Scientist: The target is the sulfurtransferase TusD from Sodalis glossinidius: MSLDYCLMVTGPAYGNQRASSALQFARALLECGHRLGTVFFYQDGVHNANRLSAPAGDEVDLVRAWHELAQQHQVALHVCAAAALRRGVTDALQASLLKRSGENLQPGFELSGLGSLVQAALGCDRFIQF

The starting design is a 65-residue minibinder: GLPELVEELLEVEDDKEFVRVAKRILKELKKRFGSPDEVEQEITIIKREKNGERKLFRVIVRPGD

Folding the sequences together gives this model.
């Protein structure tokens, strides 16, 4: 029997345990044969999508790890657009519209709104906020 | 390990047991990170029951738990 999960991540890639806890949980549920449709990055969680982040030599590259998870398991990685832009994380389109000089959204992530989070949360069996 | 705890959570029907298993999962996650920050860890779970009802669980593991 398998369940549909949706995760929300509110902590940054580095500096606390929220994001790494979410990634380990995501890996475990997929190993158990459950489905993970969406991981939504909100508040400081948007930093998980910043491809310019550089982990220390002994740290896991969490930004890349999320990308690899999404590729391997077709997980949607949604990043709250408002929270991301406010924190300096953007894709090419928003950077152009805001007249910024570059973009830093990691491949595999997509800017989206809180509406998509609500729909994913209402459509899943288990919603877990980290 | 963590995969076994996730499977156990799936099988639990009783709300009290659900919280107990969820707490074990959170403790396992906290232990694996060994963070020097020693911060209480909290997750919020919204569980959809078979009858369509939704139950909210707030699971907290404090430093020293």
């Amino acid at each position: 029997m398998s369940l549909d999960y949706c995760l929300m991540v509110t902590g940054p890639a580095y500096g606390n345990q929220r994001a790494s806890s979410a990634l380990q949980f995501a890996r475990a549920l997929l190993e158990c044969g459950h489905r993970l449709g969406t991981v939504f990055f909100y508040q400081d969680g948007v930093h998980n999508a910043n491809r310019l982040s550089a982990p220390a030599g002994d740290e896991v590259d969490l930004v890349r790890a999320w990308h690899e998870l999404a590729q391997q398991h077709q997980v949607a990685l949604h990043v709250c657009a408002a929270a991301a832009l406010r924190r300096g994380v953007t894709d090419a389109l928003q950077a152009s519209l805001l007249k910024r000089s570059g973009e830093n959204l990691q491949p595999g992530f997509e800017l989206s709104g809180l509406g998509s989070l609500v729909q994913a949360a209402l459509g899943c069996d288990r919603f877990i906020q980290f | 390990g963590l995969p076994e705890l996730v499977e156990e959570l799936l099988e639990v029907e009783d709300d009290k047991e659900f919280v107990r298993v969820a707490k074990r999962i959170l403790k396992e996650l906290k232990k694996r990170f060994g963070s020097p920050d020693e911060v209480e860890q909290e997750i919020t779970i919204i569980k959809r029951e078979k009858n369509g009802e939704r139950k909210l669980f707030r699971v907290i593991v404090r430093p020293g738990d």

What does the site look like?

Colleague: On the target, a helix presents S20, S21, Q24, F25, A28, E31 and C32, with Q17 in the preceding loop. Alongside it, a strand runs from R126 to F130, just after L122, C124 and D125. The starting binder has no reliable placement on the target. Every structure and binding outcome here is computed from modeled complexes, not measured.

Scientist: The first candidate pairs S35R, in a binder loop, with R48Y, in its first strand. Should that pair be avoided?

Colleague: Yes, predicted binding drops. A small polar residue becomes a long, positive one, while an arginine becomes aromatic. Neither design docks convincingly, so contacts cannot say which swap is responsible. The start remains the current lead.

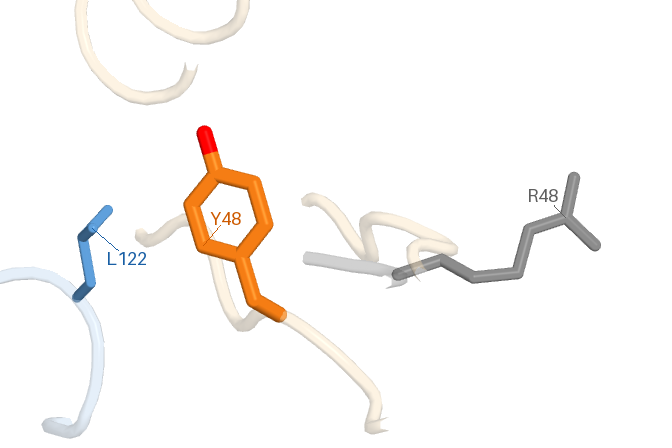
Binder swap R48Y near target L122, with the old binder laid onto the new pose, the old side chain gray, the new one orange and the target blue. In every panel, a dashed line is a polar contact in that particular model; only those that persist from model to model count as bonds in the text.

Scientist: What do T44L and R48H, both in the binder's first strand, do to the strength of the complex?

Colleague: Nothing notable, by prediction. Leucine adds nonpolar surface and histidine removes most of the charge at 48, but the placement stays uncertain. Neither is kept.

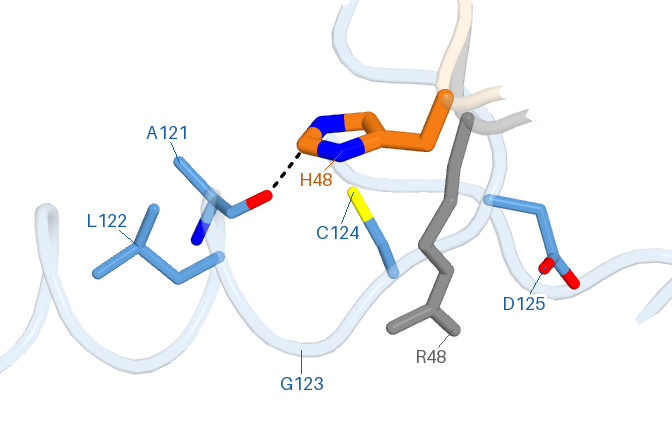
Binder swap R48H with target residues A121 through D125.

Scientist: Evaluate S35I alone: better binder, worse binder, or equivalent?

Colleague: A worse binder, as modeled. The loop trades a hydroxyl for a branched hydrocarbon, and there is no dependable interface to explain the loss. The start stays in front.

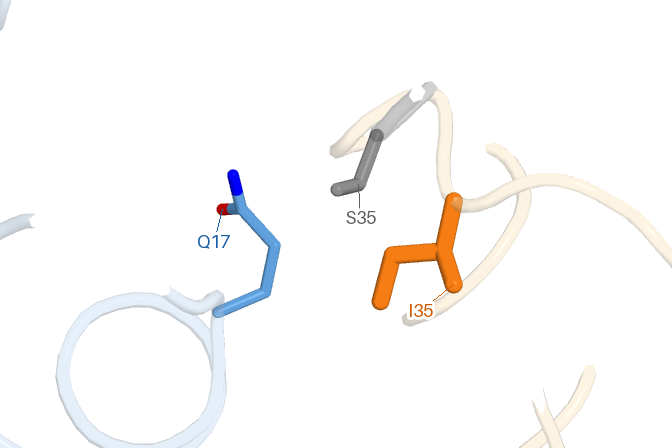
Binder swap S35I with target Q17.

Scientist: Should R54Y, in the binder's second strand, be avoided?

Colleague: Not necessarily; it's predicted to be neutral. Replacing a flexible, charged side chain with an aromatic ring leaves the docking unresolved, and the current lead is unchanged.

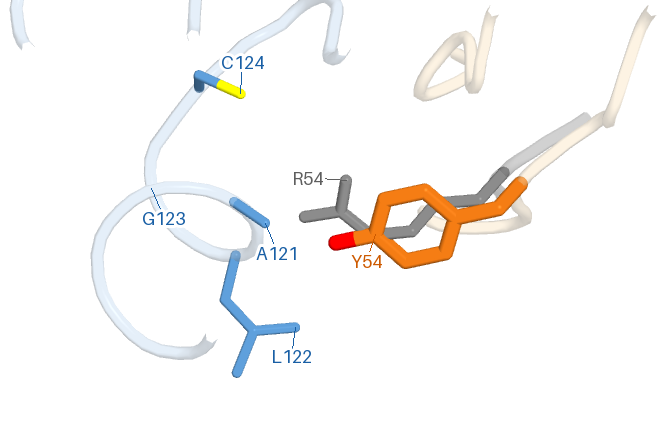
Binder swap R54Y with target residues A121 through C124.

Scientist: What does E7K, in the binder's first helix, do to the complex when combined with S35I?

Colleague: It strengthens it slightly in the prediction. The binder now has a credible placement, with I35 against target Q17 and K7 just grazing target C32. Since S35I alone does worse, the charge reversal at 7 appears to make the difference, though so faint a contact doesn't explain how. Both swaps enter the current lead.

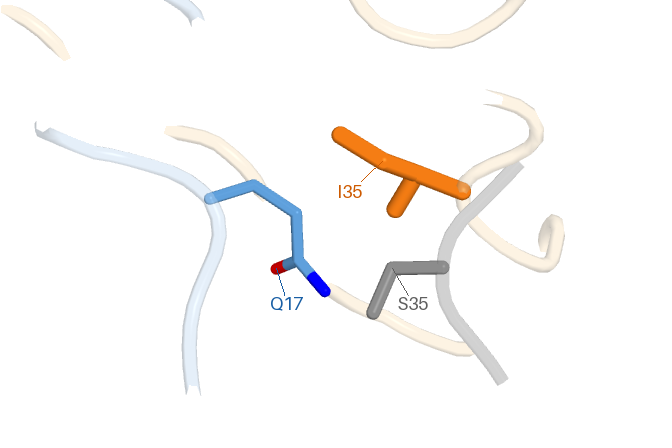
Binder swap S35I, made alongside E7K, with target Q17.

Scientist: How does L29I, in the binder's second helix, rate: better, worse, or equivalent?

Colleague: Probably a worse binder, as computed. Binder L29 rests against target S21, whereas the isoleucine version loses its clear placement. Isoleucine branches closer to the backbone, so it may fit this helical position less well despite being the same size. Leucine stays.

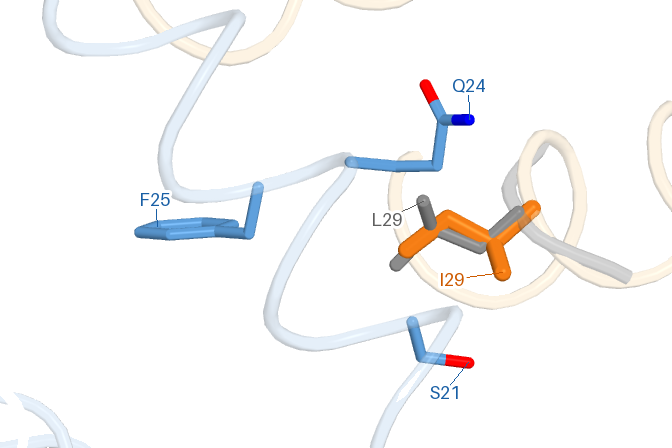
Binder swap L29I with target S21, Q24 and F25.

Scientist: Is F33L, further along that helix, one to avoid?

Colleague: No, it boosts predicted binding greatly. F33 lies against target S20 and Q24, while L33 meets S20 and S21. Elsewhere, binder L29 now reaches target Q24, and binder P3 touches target E31. The bulky ring plausibly keeps the helices from settling together, and a smaller side chain relieves that. This becomes the current lead.

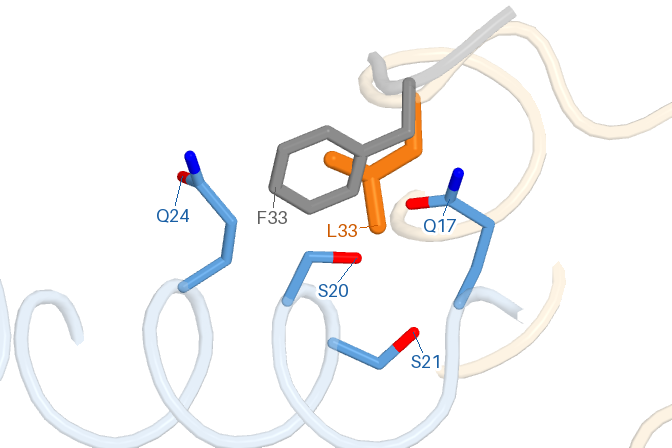
Binder swap F33L with target Q17, S20, S21 and Q24.

Scientist: What happens to the strength of the complex with I35H in the binder's loop and K47L in its first strand?

Colleague: It is predicted to weaken sharply. In the current lead, I35 leans on target Q17 and K47 on target R126; with both swaps, the binder can no longer be placed with confidence. Either contact could matter, and this candidate cannot divide the blame. Both swaps are dropped.

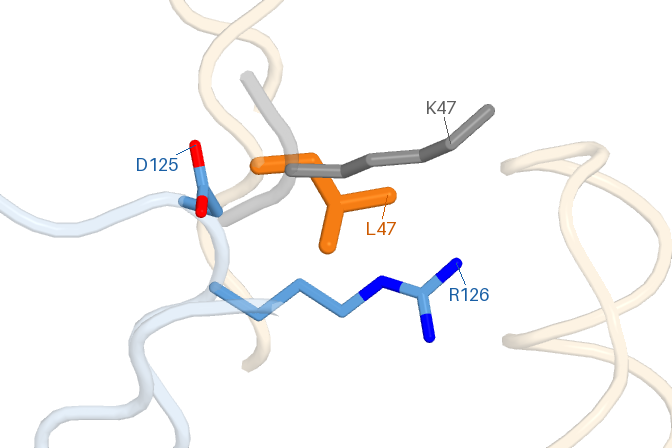
Binder swap K47L with target D125 and R126.

Scientist: Evaluate P3N, near the start of the binder's first helix: better, worse, or equivalent?

Colleague: A better binder, by prediction. Proline only touches target E31, while asparagine hydrogen-bonds to it and also contacts target C32. An amide can donate a hydrogen bond to a carboxylate, which proline cannot, and that likely helps. A backbone hydrogen bond also appears between binder L9 and target R126. N3 is carried forward.

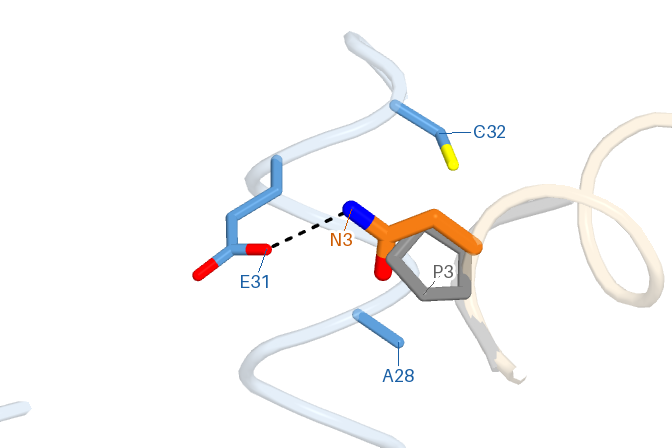
Binder swap P3N with target A28, E31 and C32.

Scientist: Should L10A, in the same helix, be avoided?

Colleague: No, modeled binding improves. L10 touches target M1, L3 and H34, while alanine keeps only L3. The hydrogen bond from binder L9 disappears, and binder K47 comes close to the similarly charged target R126. Those changes don't explain a gain, though leucine may be crowding the target's N-terminus. A10 joins the current lead.

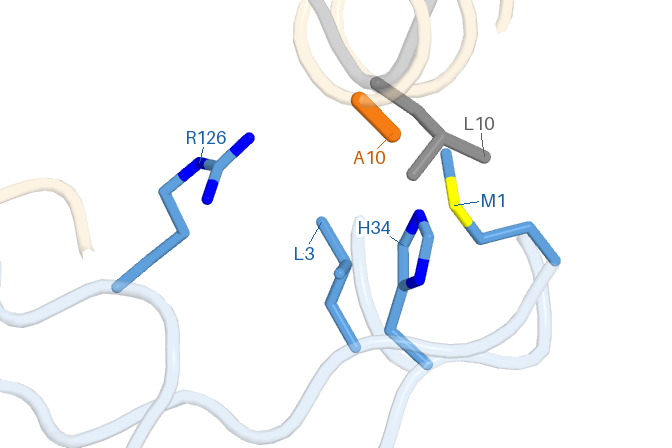
Binder swap L10A with target M1, L3, H34 and R126.

Scientist: What does R48Y by itself do to the strength of this complex?

Colleague: Nothing notable is predicted. Binder R48 forms both a salt bridge and a backbone-to-backbone hydrogen bond with target D125. Tyrosine loses the salt bridge but keeps the backbone bond, contacts target C124 and D125, and hydrogen-bonds to the backbone of target A121. Meanwhile, binder R54 loses its hold on target L122 and C124. The gains and losses may cancel, and R48 stays.

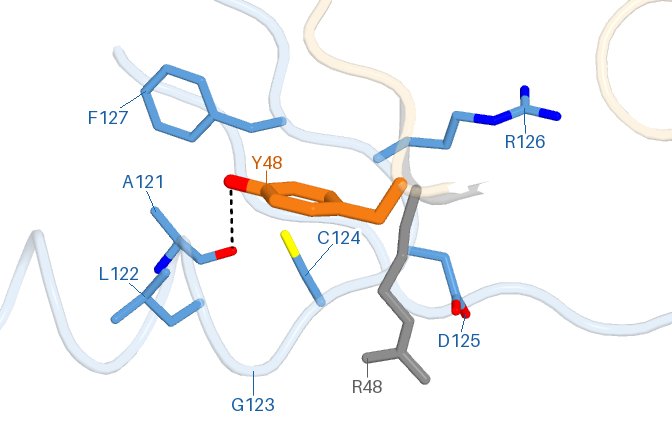
Binder swap R48Y with target residues A121 through F127.

Scientist: Is I35H alone a better binder, a worse one, or equivalent?

Colleague: Worse, as computed. Isoleucine sits against target Q17, which histidine hardly reaches. Binder L33 and Q41 pick up contacts with Q17, but binder N3 loses target A28. In this arrangement, the loop seems to prefer aliphatic packing. The drop is smaller than with I35H and K47L together, suggesting that K47L does harm of its own in that pair. I35 is retained.

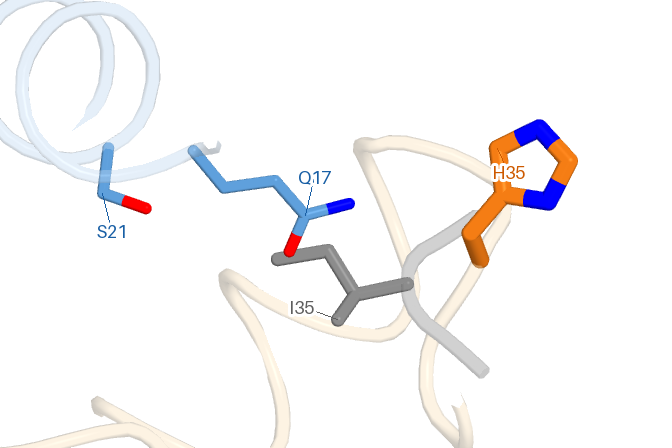
Binder swap I35H with target Q17 and S21.

Scientist: Is there reason to avoid T44I in the binder's first strand?

Colleague: Not necessarily; expected binding is about the same. Both residues pair with target Q129 through a backbone hydrogen bond, and isoleucine adds some packing there. The backbone pairing, which either residue can supply, is probably what counts. The current lead keeps T44.

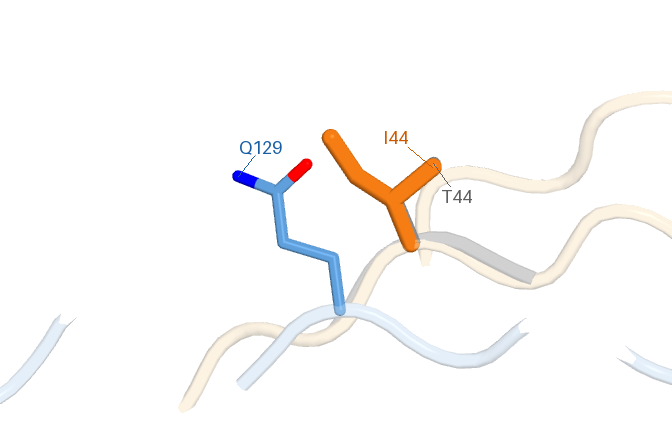
Binder swap T44I with target Q129.

Scientist: What does L33N, back in the binder's second helix, do to the complex?

Colleague: Little to its predicted strength. Leucine's packing against target S20 and S21 gives way to hydrogen bonds with S20, S21 and Q24, plus contact with Q17. Binder R32 also reaches target Q24. This polar patch apparently accepts either chemistry, and since both residues are smaller than phenylalanine, size may matter more than polarity. L33 remains.

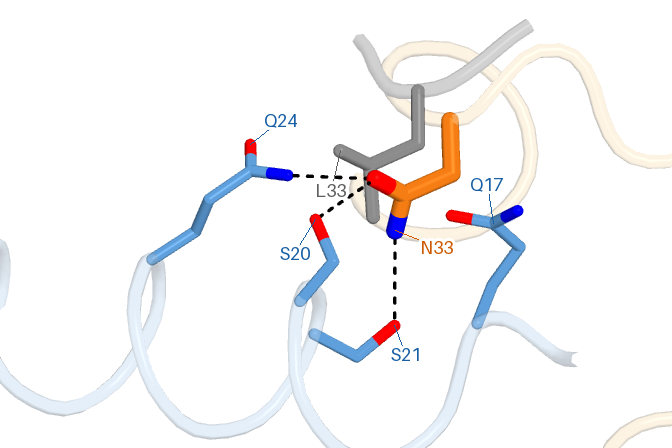
Binder swap L33N with target Q17, S20, S21 and Q24.

Scientist: Evaluate I35L in the binder's loop with I46S in its first strand: better, worse, or equivalent?

Colleague: Equivalent, in the prediction. Leucine takes over isoleucine's contact with target Q17. Serine, like isoleucine at 46, touches target F127 and pairs with its backbone, which may be why shrinking that side chain is tolerated. Binder L2, N3 and R54 lose packing against target Q24, A28 and L122, respectively, at no evident net cost. Neither swap is adopted.

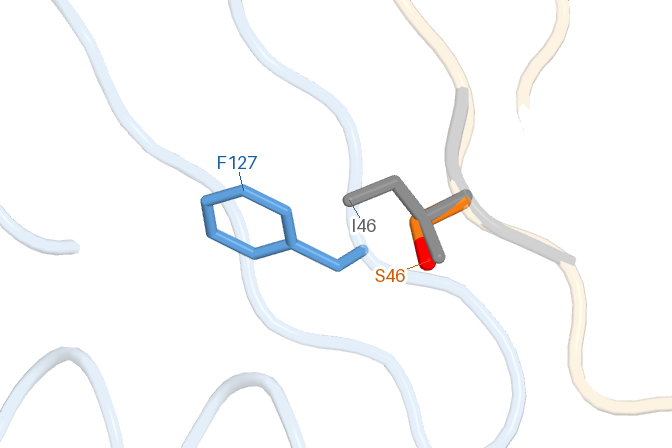
Binder swap I46S with target F127.

Scientist: Which design ranks highest overall?

Colleague: The one carrying P3N, E7K, L10A, F33L and S35I, which is predicted to bind far better than the start, through a confidently modeled interface: GLNELVKELAEVEDDKEFVRVAKRILKELKKRLGIPDEVEQEITIIKREKNGERKLFRVIVRPGD

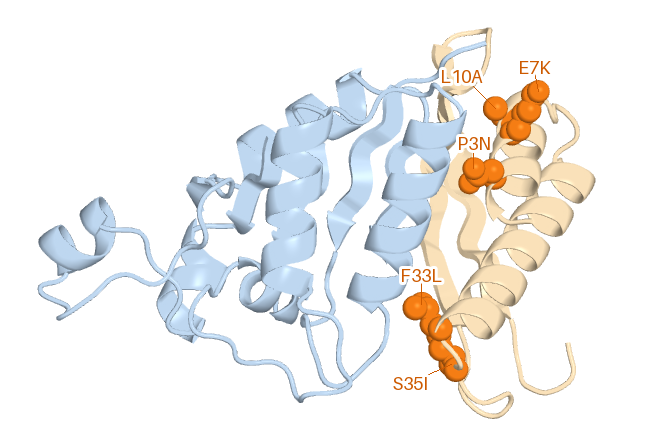
The whole final complex, with the target pale blue, the binder pale orange and the side chains that differ from the start as orange spheres.

Scientist: So what does this target want from a binder?

Colleague: The predictions favor two helices covering the target's helix, with a strand paired along the target's strand. Binder L2, V6, I25 and L29 supply nonpolar packing across target S21 to C32, while binder I43 and I45 meet target I128. Of those, only 29 is varied, and leucine probably beats isoleucine there.

Around that core, they favor asparagine at binder position 3 to hydrogen-bond with target E31, a small residue at 10, and a medium-sized one at 33, either leucine or asparagine. Position 35 does well with isoleucine, or apparently leucine, against target Q17, but only designs that also carry K7 support this.

Binder positions 44, 46 and 48 pair through their backbones with target Q129, F127 and D125, and seem tolerant of different side chains. Binder R54 adds hydrogen bonds to the backbone of target L122 and C124.

The predictions disfavor proline at 3, leucine's bulk at 10, phenylalanine at 33, histidine at 35, and probably leucine in place of K47. On this surface, fit appears to count for more than extra contacts.